The target is late endosomal/lysosomal adaptor and MAPK and MTOR activator 5 from Pezizales fungi, or possibly one domain of it. The site combines a helical face with neighbouring loops and strands, and the binder is an antibody Fv.

Target sequence: MDPSAITRFLDGVMASPSVSGAILINAQDGLCLGATGKAREDDAPQLLVASRKACDQDGVGCVQIRGGKVSLQLGEKVLVGVFKDV

Starting heavy chain (HC) and light chain (LC): VH: QVQLVQSGAEVKKPGSSVKVSCKVSGGTFTSGSINWVRQAPGQGLEWMGRINPDTGNTNYAQKFQGRVTITADESTSTAYMELSSLRSEDTAVYYCARGDLRVIIYIWGQGTMVTVSS VL: DIQMTQSPSSLSASVGDRVTITCQASQDIYGALNWYQHKPGKAPNLLISDADTLQTGVPSRFSGSGSGTHFTFTISSLQPEDIATYYCQHWDSKAQLTFGQGTKLEIK

Co-folded model of the target and the binder:
Amino acid sequence: MDPSAITRFLDGVMASPSVSGAILINAQDGLCLGATGKAREDDAPQLLVASRKACDQDGVGCVQIRGGKVSLQLGEKVLVGVFKDV
Amino acid sequence: QVQLVQSGAEVKKPGSSVKVSCKVSGGTFTSGSINWVRQAPGQGLEWMGRINPDTGNTNYAQKFQGRVTITADESTSTAYMELSSLRSEDTAVYYCARGDLRVIIYIWGQGTMVTVSS
Amino acid sequence: DIQMTQSPSSLSASVGDRVTITCQASQDIYGALNWYQHKPGKAPNLLISDADTLQTGVPSRFSGSGSGTHFTFTISSLQPEDIATYYCQHWDSKAQLTFGQGTKLEIK
């Protein structure tokens, strides 16, 4: 995925109400593809580990990191994390 | 079930290059990463780099940046690691290793001994 | 750069002993840490992923724990076939992998 496509994707996620951060992670190798808002690139390892424990069979999960709630969507190739204001 | 079969042992002179092959059989070649890890005599495991065979993207350990090139050929389901400007301290067993979609390396090749001596 | 430090570098123990190996990271790695067994003449073998998840087919005497910077690998009752070198391994947000230096385990 090229850098501008990643930016457009993350900007789209950030447009939703109550979203304070977004992160996109390569699920095959753990590389952080982009992070914005409250999300940090260095959140990627923790979020990928958490997705293996918290996501259901549809790849949907939710965890807390750094005191914030993060919604997870684990796909075949990518993991999306959405930080929400609570 | 996935298996990784590596090319045979090699003896090389300092300053030359070596190219080790890693054939993946079983499973889907592009569904996971191919990593290269080496172990010098009496030393620990050392990660050298990885290729994502689906995208062709590579990631190299800083120590080997500029000397290592990792490639993949989907048509033959084979990954390659080439190490240039060989020195005696590059004498090691070189492993290819398959990572799953979640960065867990669980399947290893048999190893390839590379000896660098004058 | 995250550095992984294992201790001890070598260990000698008797059959039936409880064996403990530690791995410390130079900074918080949360739970992004795996444990491998490497027997002479064989390829390394993944035992534990994500600090505490035992791999399928691995005997229950093996376990892992920890988070943050301090991680522990335990063999509850050492068996003769457990002679090996054990490695912790971390991965970061740039998908760089780092192995600890290893712990060589021998039977007294």

Residues are numbered sequentially along each chain, and those marked HC or LC belong to the binder. The target's helical face presents Pro45, Leu48, Val49, Arg52 and Lys53, beside a loop running from Ala27 to Cys32. Each trial edits the incumbent, the best design so far. All structures and outcomes here are predictions, with no experiment behind them.

## Trial 1: HC S31M and LC D50E

Problem: Is the target predicted to be bound less tightly after HC S31M and LC D50E?

Solution: Yes, much less tightly. In the incumbent, HC Ser31 in CDR-H1 only grazes target Gln28, while LC Asp50 in CDR-L2 lies against target Val49 and forms a salt bridge with target Arg52. The variant has no reliable modelled structure. Glutamate keeps the charge but may overshoot its partner, or the bulkier methionine may interfere; the effects cannot be separated. Neither edit is kept.

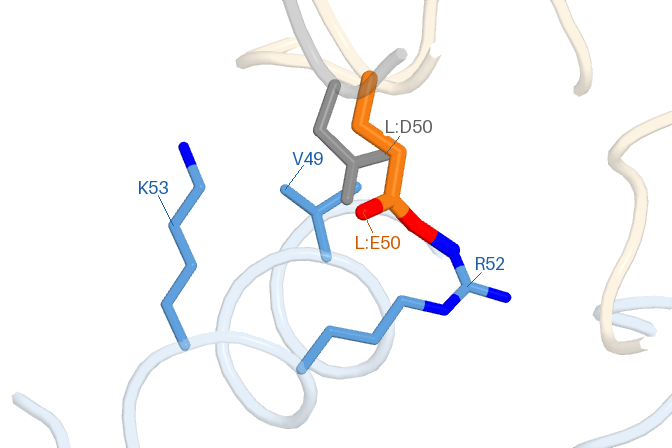
LC D50E near target Val49, Arg52 and Lys53, with the old side chain gray, the new one orange and target residues blue. Throughout, dashed lines are the polar contacts of just the one model drawn; the text counts only contacts that most of the models share.

## Trial 2: LC D50V and LC D92I

Problem: Would LC D50V and LC D92I be expected to strengthen the binder's grip?

Solution: No, the predicted grip weakens greatly. Valine cannot reproduce the salt bridge from LC Asp50 to target Arg52. LC Asp92, in CDR-L3, only brushes target Gly30 and Pro45 before the edit, and afterwards the complex cannot be modelled confidently. The lost charge pair is a plausible cause, though the isoleucine may contribute. The incumbent stays.

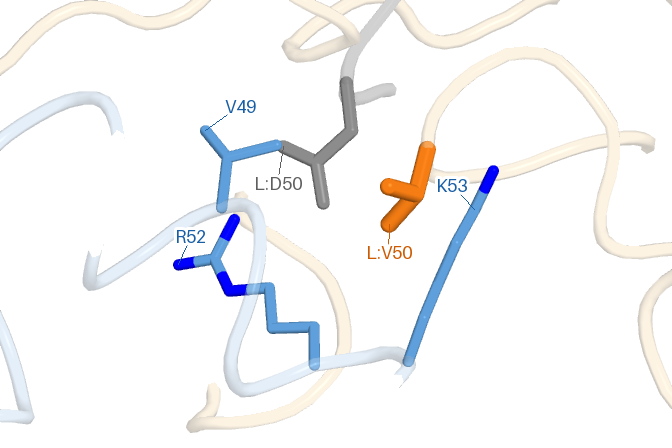
LC D50V near target Val49, Arg52 and Lys53.

## Trial 3: HC G99D

Problem: What consequence does HC G99D have for predicted binding?

Solution: It becomes much stronger. This CDR-H3 position has no lasting contact with the target as either glycine or aspartate. Elsewhere, LC Ala32 comes to rest against target Pro45. The contacts hardly explain so large a gain, but replacing a flexible glycine may steady the loop. The edit is carried forward.

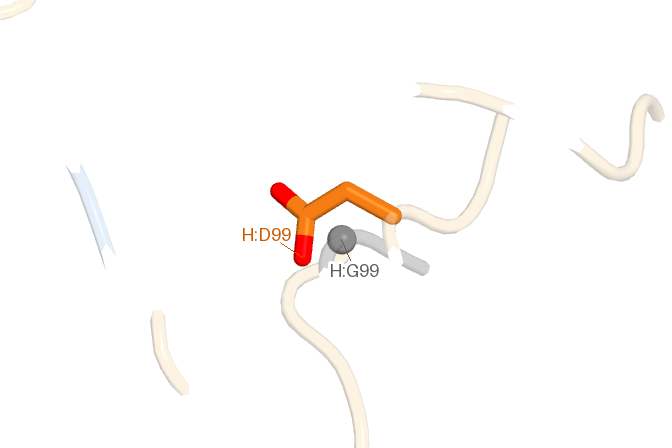
HC G99D, with no target residue close enough to be drawn.

## Trial 4: HC R102I

Problem: Quick question: does HC R102I make the binder bind better in the model?

Solution: No, it is predicted to bind far worse. HC Arg102 in CDR-H3 hydrogen-bonds backbone to backbone with target Gln28, and its backbone also bonds to target Arg52. With isoleucine, no dependable pose emerges. Since these bonds use the main chain, the side chain may matter through its influence on loop shape. The arginine stays.

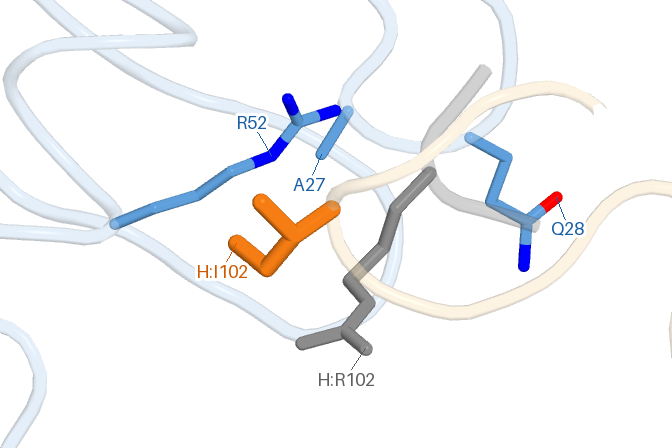
HC R102I laid onto the earlier design's pose, near target Ala27, Gln28 and Arg52.

## Trial 5: LC W91V

Problem: Is predicted binding increased, decreased or unchanged by LC W91V?

Solution: Decreased, by a large margin. LC Trp91 in CDR-L3 spreads across target Gly30, Pro45, Leu48 and Val49, a largely nonpolar patch. The valine variant cannot be placed on the target with confidence. Valine is hydrophobic too, but probably much too small to cover that surface. The edit is dropped.

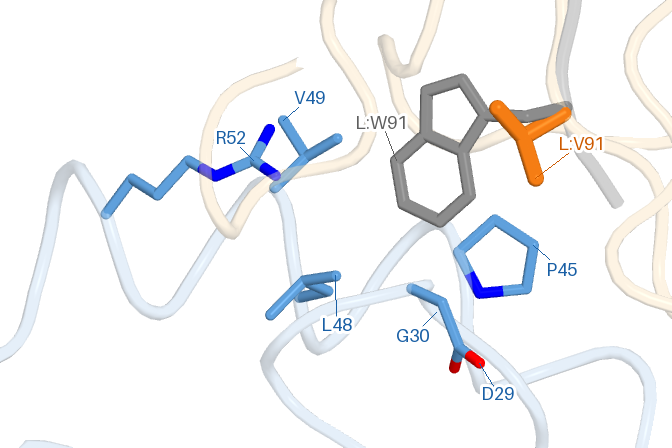
LC W91V laid onto the earlier design's pose, near target Gly30, Pro45, Leu48 and Val49.

## Trial 6: LC W91Y

Problem: Suppose LC W91Y is swapped in. Would that be an upgrade for modelled binding?

Solution: Yes, an upgrade. The tryptophan's packing on the nonpolar patch gives way to a hydrogen bond from LC Tyr91 to target Arg52, and HC Asn57 gains a hydrogen bond to target Asp29. Tyrosine retains an aromatic ring and adds a hydroxyl, which likely suits a patch bordered by arginine. The new incumbent carries HC G99D and LC W91Y.

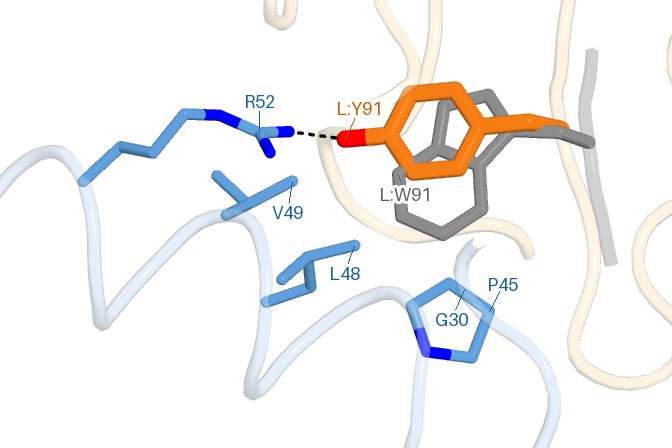
LC W91Y near target Pro45, Leu48, Val49 and Arg52.

## Trial 7: HC I104P

Problem: Is the target expected to be bound less tightly after HC I104P?

Solution: Yes, far less tightly. HC Ile104 in CDR-H3 leans on target Arg52, and so does the proline. However, HC Val103 and HC Asn57 both lose contact with target Asp29, while HC Ser31 and HC Arg50 gain hydrogen bonds to the same target loop. Proline restricts the backbone and may reshape CDR-H3 unfavorably. The incumbent stays.

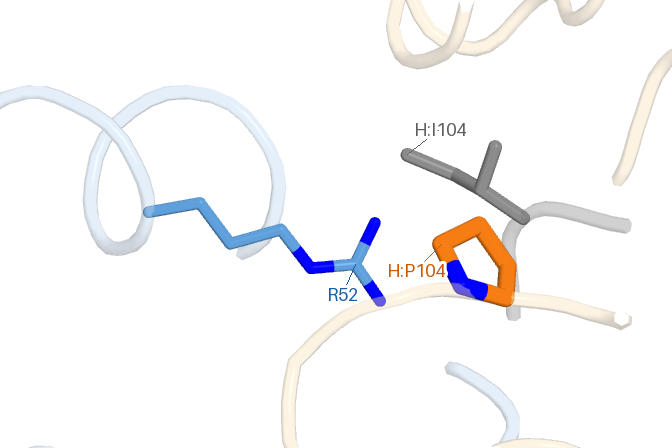
HC I104P beside target Arg52.

## Trial 8: HC I104N

Problem: Would HC I104N strengthen the modelled grip on the target?

Solution: No, it is predicted to weaken it sharply. Asparagine scarcely reaches target Arg52, where the isoleucine rests. HC Arg102 now lies against that arginine, and HC Asn57 loses its bond to target Asp29. Together with the proline result, this suggests the position needs nonpolar bulk on an ordinary backbone. The edit is dropped.

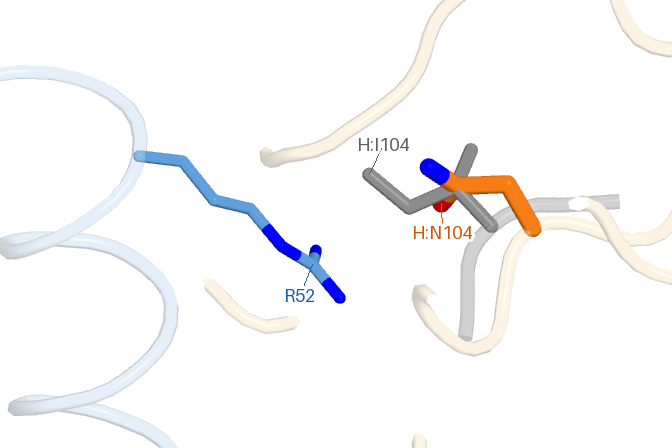
HC I104N beside target Arg52.

## Trial 9: LC Y91L

Problem: What does LC Y91L do to computed binding?

Solution: Binding becomes much weaker. Leucine touches target Pro45 and Val49 but cannot make the tyrosine's hydrogen bond to target Arg52. LC Ala95 and HC Asn57 also let go of target Asp29, and new contacts from HC Thr30 and HC Arg102 do not compensate. With valine also faring poorly, the position appears to favor an aromatic ring. The tyrosine stays.

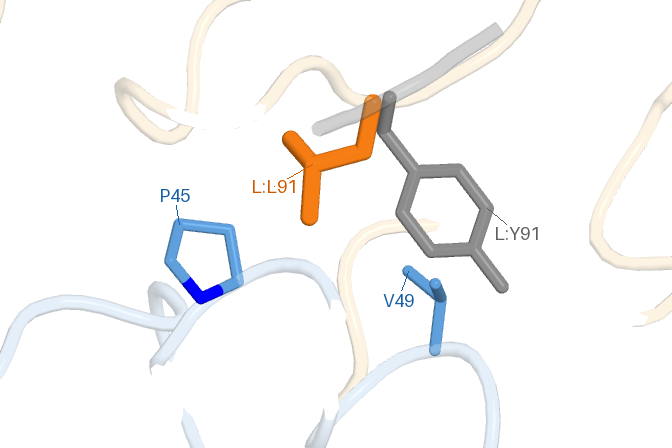
LC Y91L near target Pro45 and Val49, with the old binder laid onto the new pose.

## Trial 10: HC V103A

Problem: Does HC V103A make the binder bind better, by prediction?

Solution: No, it binds far worse. HC Val103 in CDR-H3 sits against target Asp29, whereas alanine only skims target Gln28 and Asp29. HC Asn57 loses its hydrogen bond, and HC Arg102 settles against target Leu48 and Arg52, bringing positive charges together. The smaller side chain probably leaves the loop poorly supported. The incumbent stays.

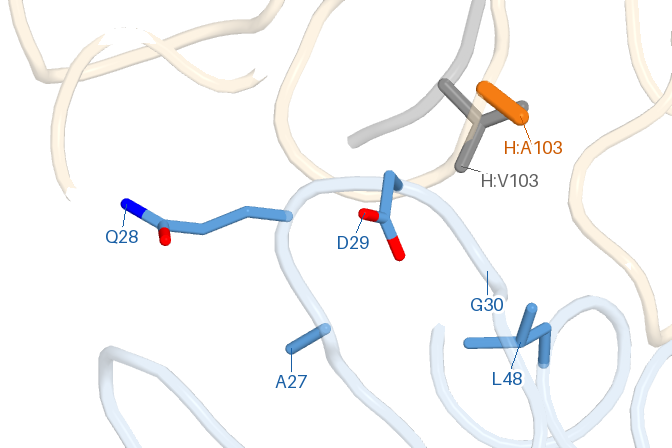
HC V103A near target Gln28, Asp29 and Gly30.

## Trial 11: HC R102E

Problem: How should the predicted effect of HC R102E on binding be classified?

Solution: Greatly decreased. Glutamate keeps the backbone bond to target Arg52, adds a salt bridge to it, and meets target Ala27 and Leu48. Yet HC Leu101 leaves target Gln28, HC Asn52 shifts its bond from that residue to target Asp29, and HC Asn57 loses its own. HC Thr30 gains a bond to target Gln28. As with isoleucine, a disturbed loop may be the cost, here outweighing an attractive charge pair. The edit is dropped.

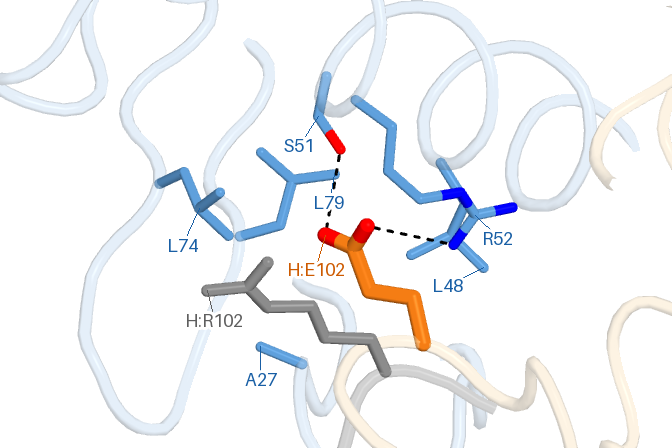
HC R102E near target Ala27, Leu48 and Arg52.

## Trial 12: HC V103R

Problem: If HC V103R is swapped in, is that a predicted upgrade for binding?

Solution: No, a large downgrade. Like the valine, arginine touches target Asp29, and it also reaches target Gly30. It hydrogen-bonds to the backbone of target Asp29 without forming a salt bridge, while HC Asn57 loses its bond to that residue. Since alanine also fares badly, a compact nonpolar side chain of valine's size seems the best fit. The valine stays.

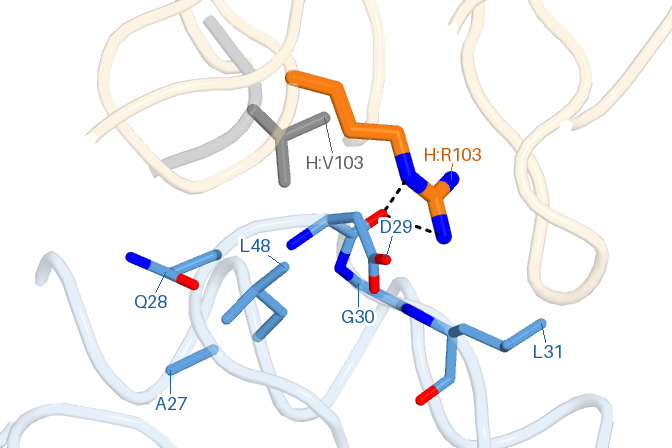
HC V103R near target Gln28, Asp29 and Gly30.

## Trial 13: HC I104P and LC Y91W

Problem: Is the target predicted to be held less tightly after HC I104P and LC Y91W?

Solution: Yes, less tightly. The proline loses the isoleucine's contact with target Arg52, and tryptophan trades the tyrosine's hydrogen bond for packing on target Val49. HC Asn52, HC Asn57 and HC Val103 lose contacts with target Gln28 or Asp29, while HC Arg102 reaches target Leu74. The setback is milder than with proline alone, hinting that tryptophan tolerates the altered loop better. Neither edit is kept.

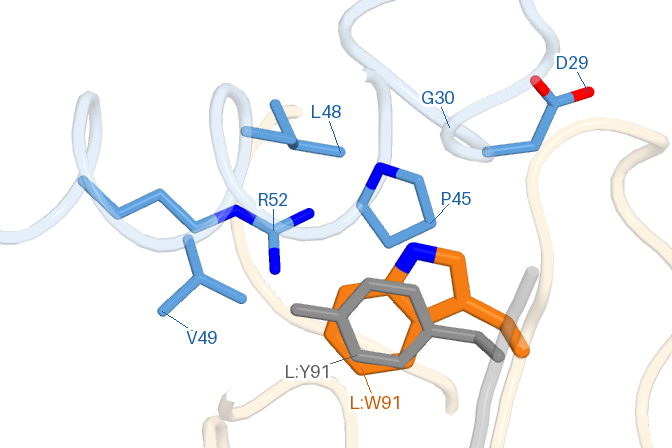
LC Y91W near target Pro45, Leu48, Val49 and Arg52.

## Trial 14: HC N57S and HC I104P

Problem: Would HC N57S and HC I104P be expected to tighten the grip?

Solution: No, the predicted grip is far weaker. The shorter serine in CDR-H2 lacks the asparagine's hydrogen bond to target Asp29. Proline still meets target Arg52, but HC Val103 and HC Asn52 lose their hold on the target loop, despite new contacts from HC Ser31 and HC Arg102. Proline alone causes a large drop, so the serine's share is unclear. The incumbent stays.

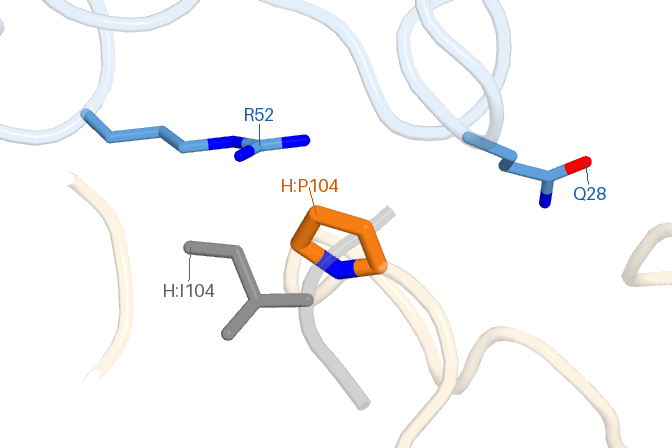
HC I104P near target Gln28 and Arg52.

## Trial 15: LC Y91W and LC L97W

Problem: What consequence do LC Y91W and LC L97W have for modelled binding?

Solution: It becomes stronger. LC Trp91 gives up the tyrosine's bond to target Arg52 and again covers target Gly30, Pro45, Leu48 and Val49. LC position 97, in CDR-L3, has no sustained target contact before or after. Target Asp29 gains a hydrogen bond from HC Ser33 and a salt bridge from HC Arg50, while HC Asn52, HC Asn57 and HC Arg102 lose hydrogen bonds.

This variant differs from the trial 3 design only by LC L97W, and it beats the design that displaced that one. That points to LC Trp97 as helpful, perhaps by adjusting how the chains pack together. Both edits are kept.

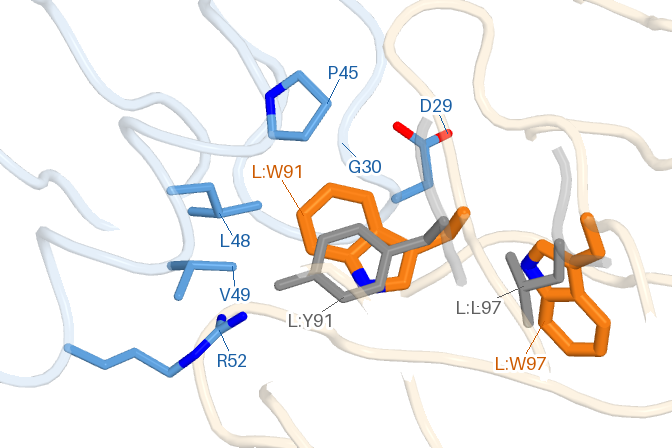
LC Y91W and LC L97W, with target Asp29, Gly30, Pro45, Leu48, Val49 and Arg52.

## The resulting design

The best design overall comes from trial 15 and differs from the start by HC G99D and LC L97W. It has a confidently modelled interface and is predicted to bind far better than the start.

Final sequence: VH: QVQLVQSGAEVKKPGSSVKVSCKVSGGTFTSGSINWVRQAPGQGLEWMGRINPDTGNTNYAQKFQGRVTITADESTSTAYMELSSLRSEDTAVYYCARDDLRVIIYIWGQGTMVTVSS VL: DIQMTQSPSSLSASVGDRVTITCQASQDIYGALNWYQHKPGKAPNLLISDADTLQTGVPSRFSGSGSGTHFTFTISSLQPEDIATYYCQHWDSKAQWTFGQGTKLEIK

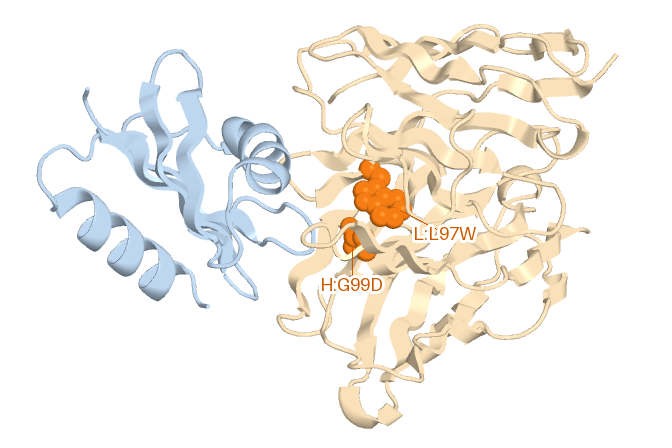
The whole final complex, with the target pale blue, the binder pale orange and side chains that differ from the start as orange spheres.

## What the target wants

On the helical face, the predictions favor an aromatic residue at LC 91: tryptophan to cover the nonpolar patch, or tyrosine to bond with target Arg52. They favor keeping HC Ile104 against that arginine and LC Asp50 paired with it, although the aspartate is never edited alone. LC Asp52 pairs with target Lys53, and LC Ser93 bonds to target Cys32 and Asp42, but neither is varied.

At the target loop, the best model has HC Ser33 and HC Arg50 as polar partners for target Asp29, with the backbones of HC Leu101 and HC Arg102 bonding to target Gln28 and Ala27. Arginine is favored at HC 102 and valine at HC 103. HC Asp99 and LC Trp97 appear to help indirectly.

The predictions disfavor valine or leucine at LC 91, isoleucine or glutamate at HC 102, alanine or arginine at HC 103, and proline or asparagine at HC 104. They also warn against gaining one salt bridge or hydrogen bond at the expense of the surrounding fit.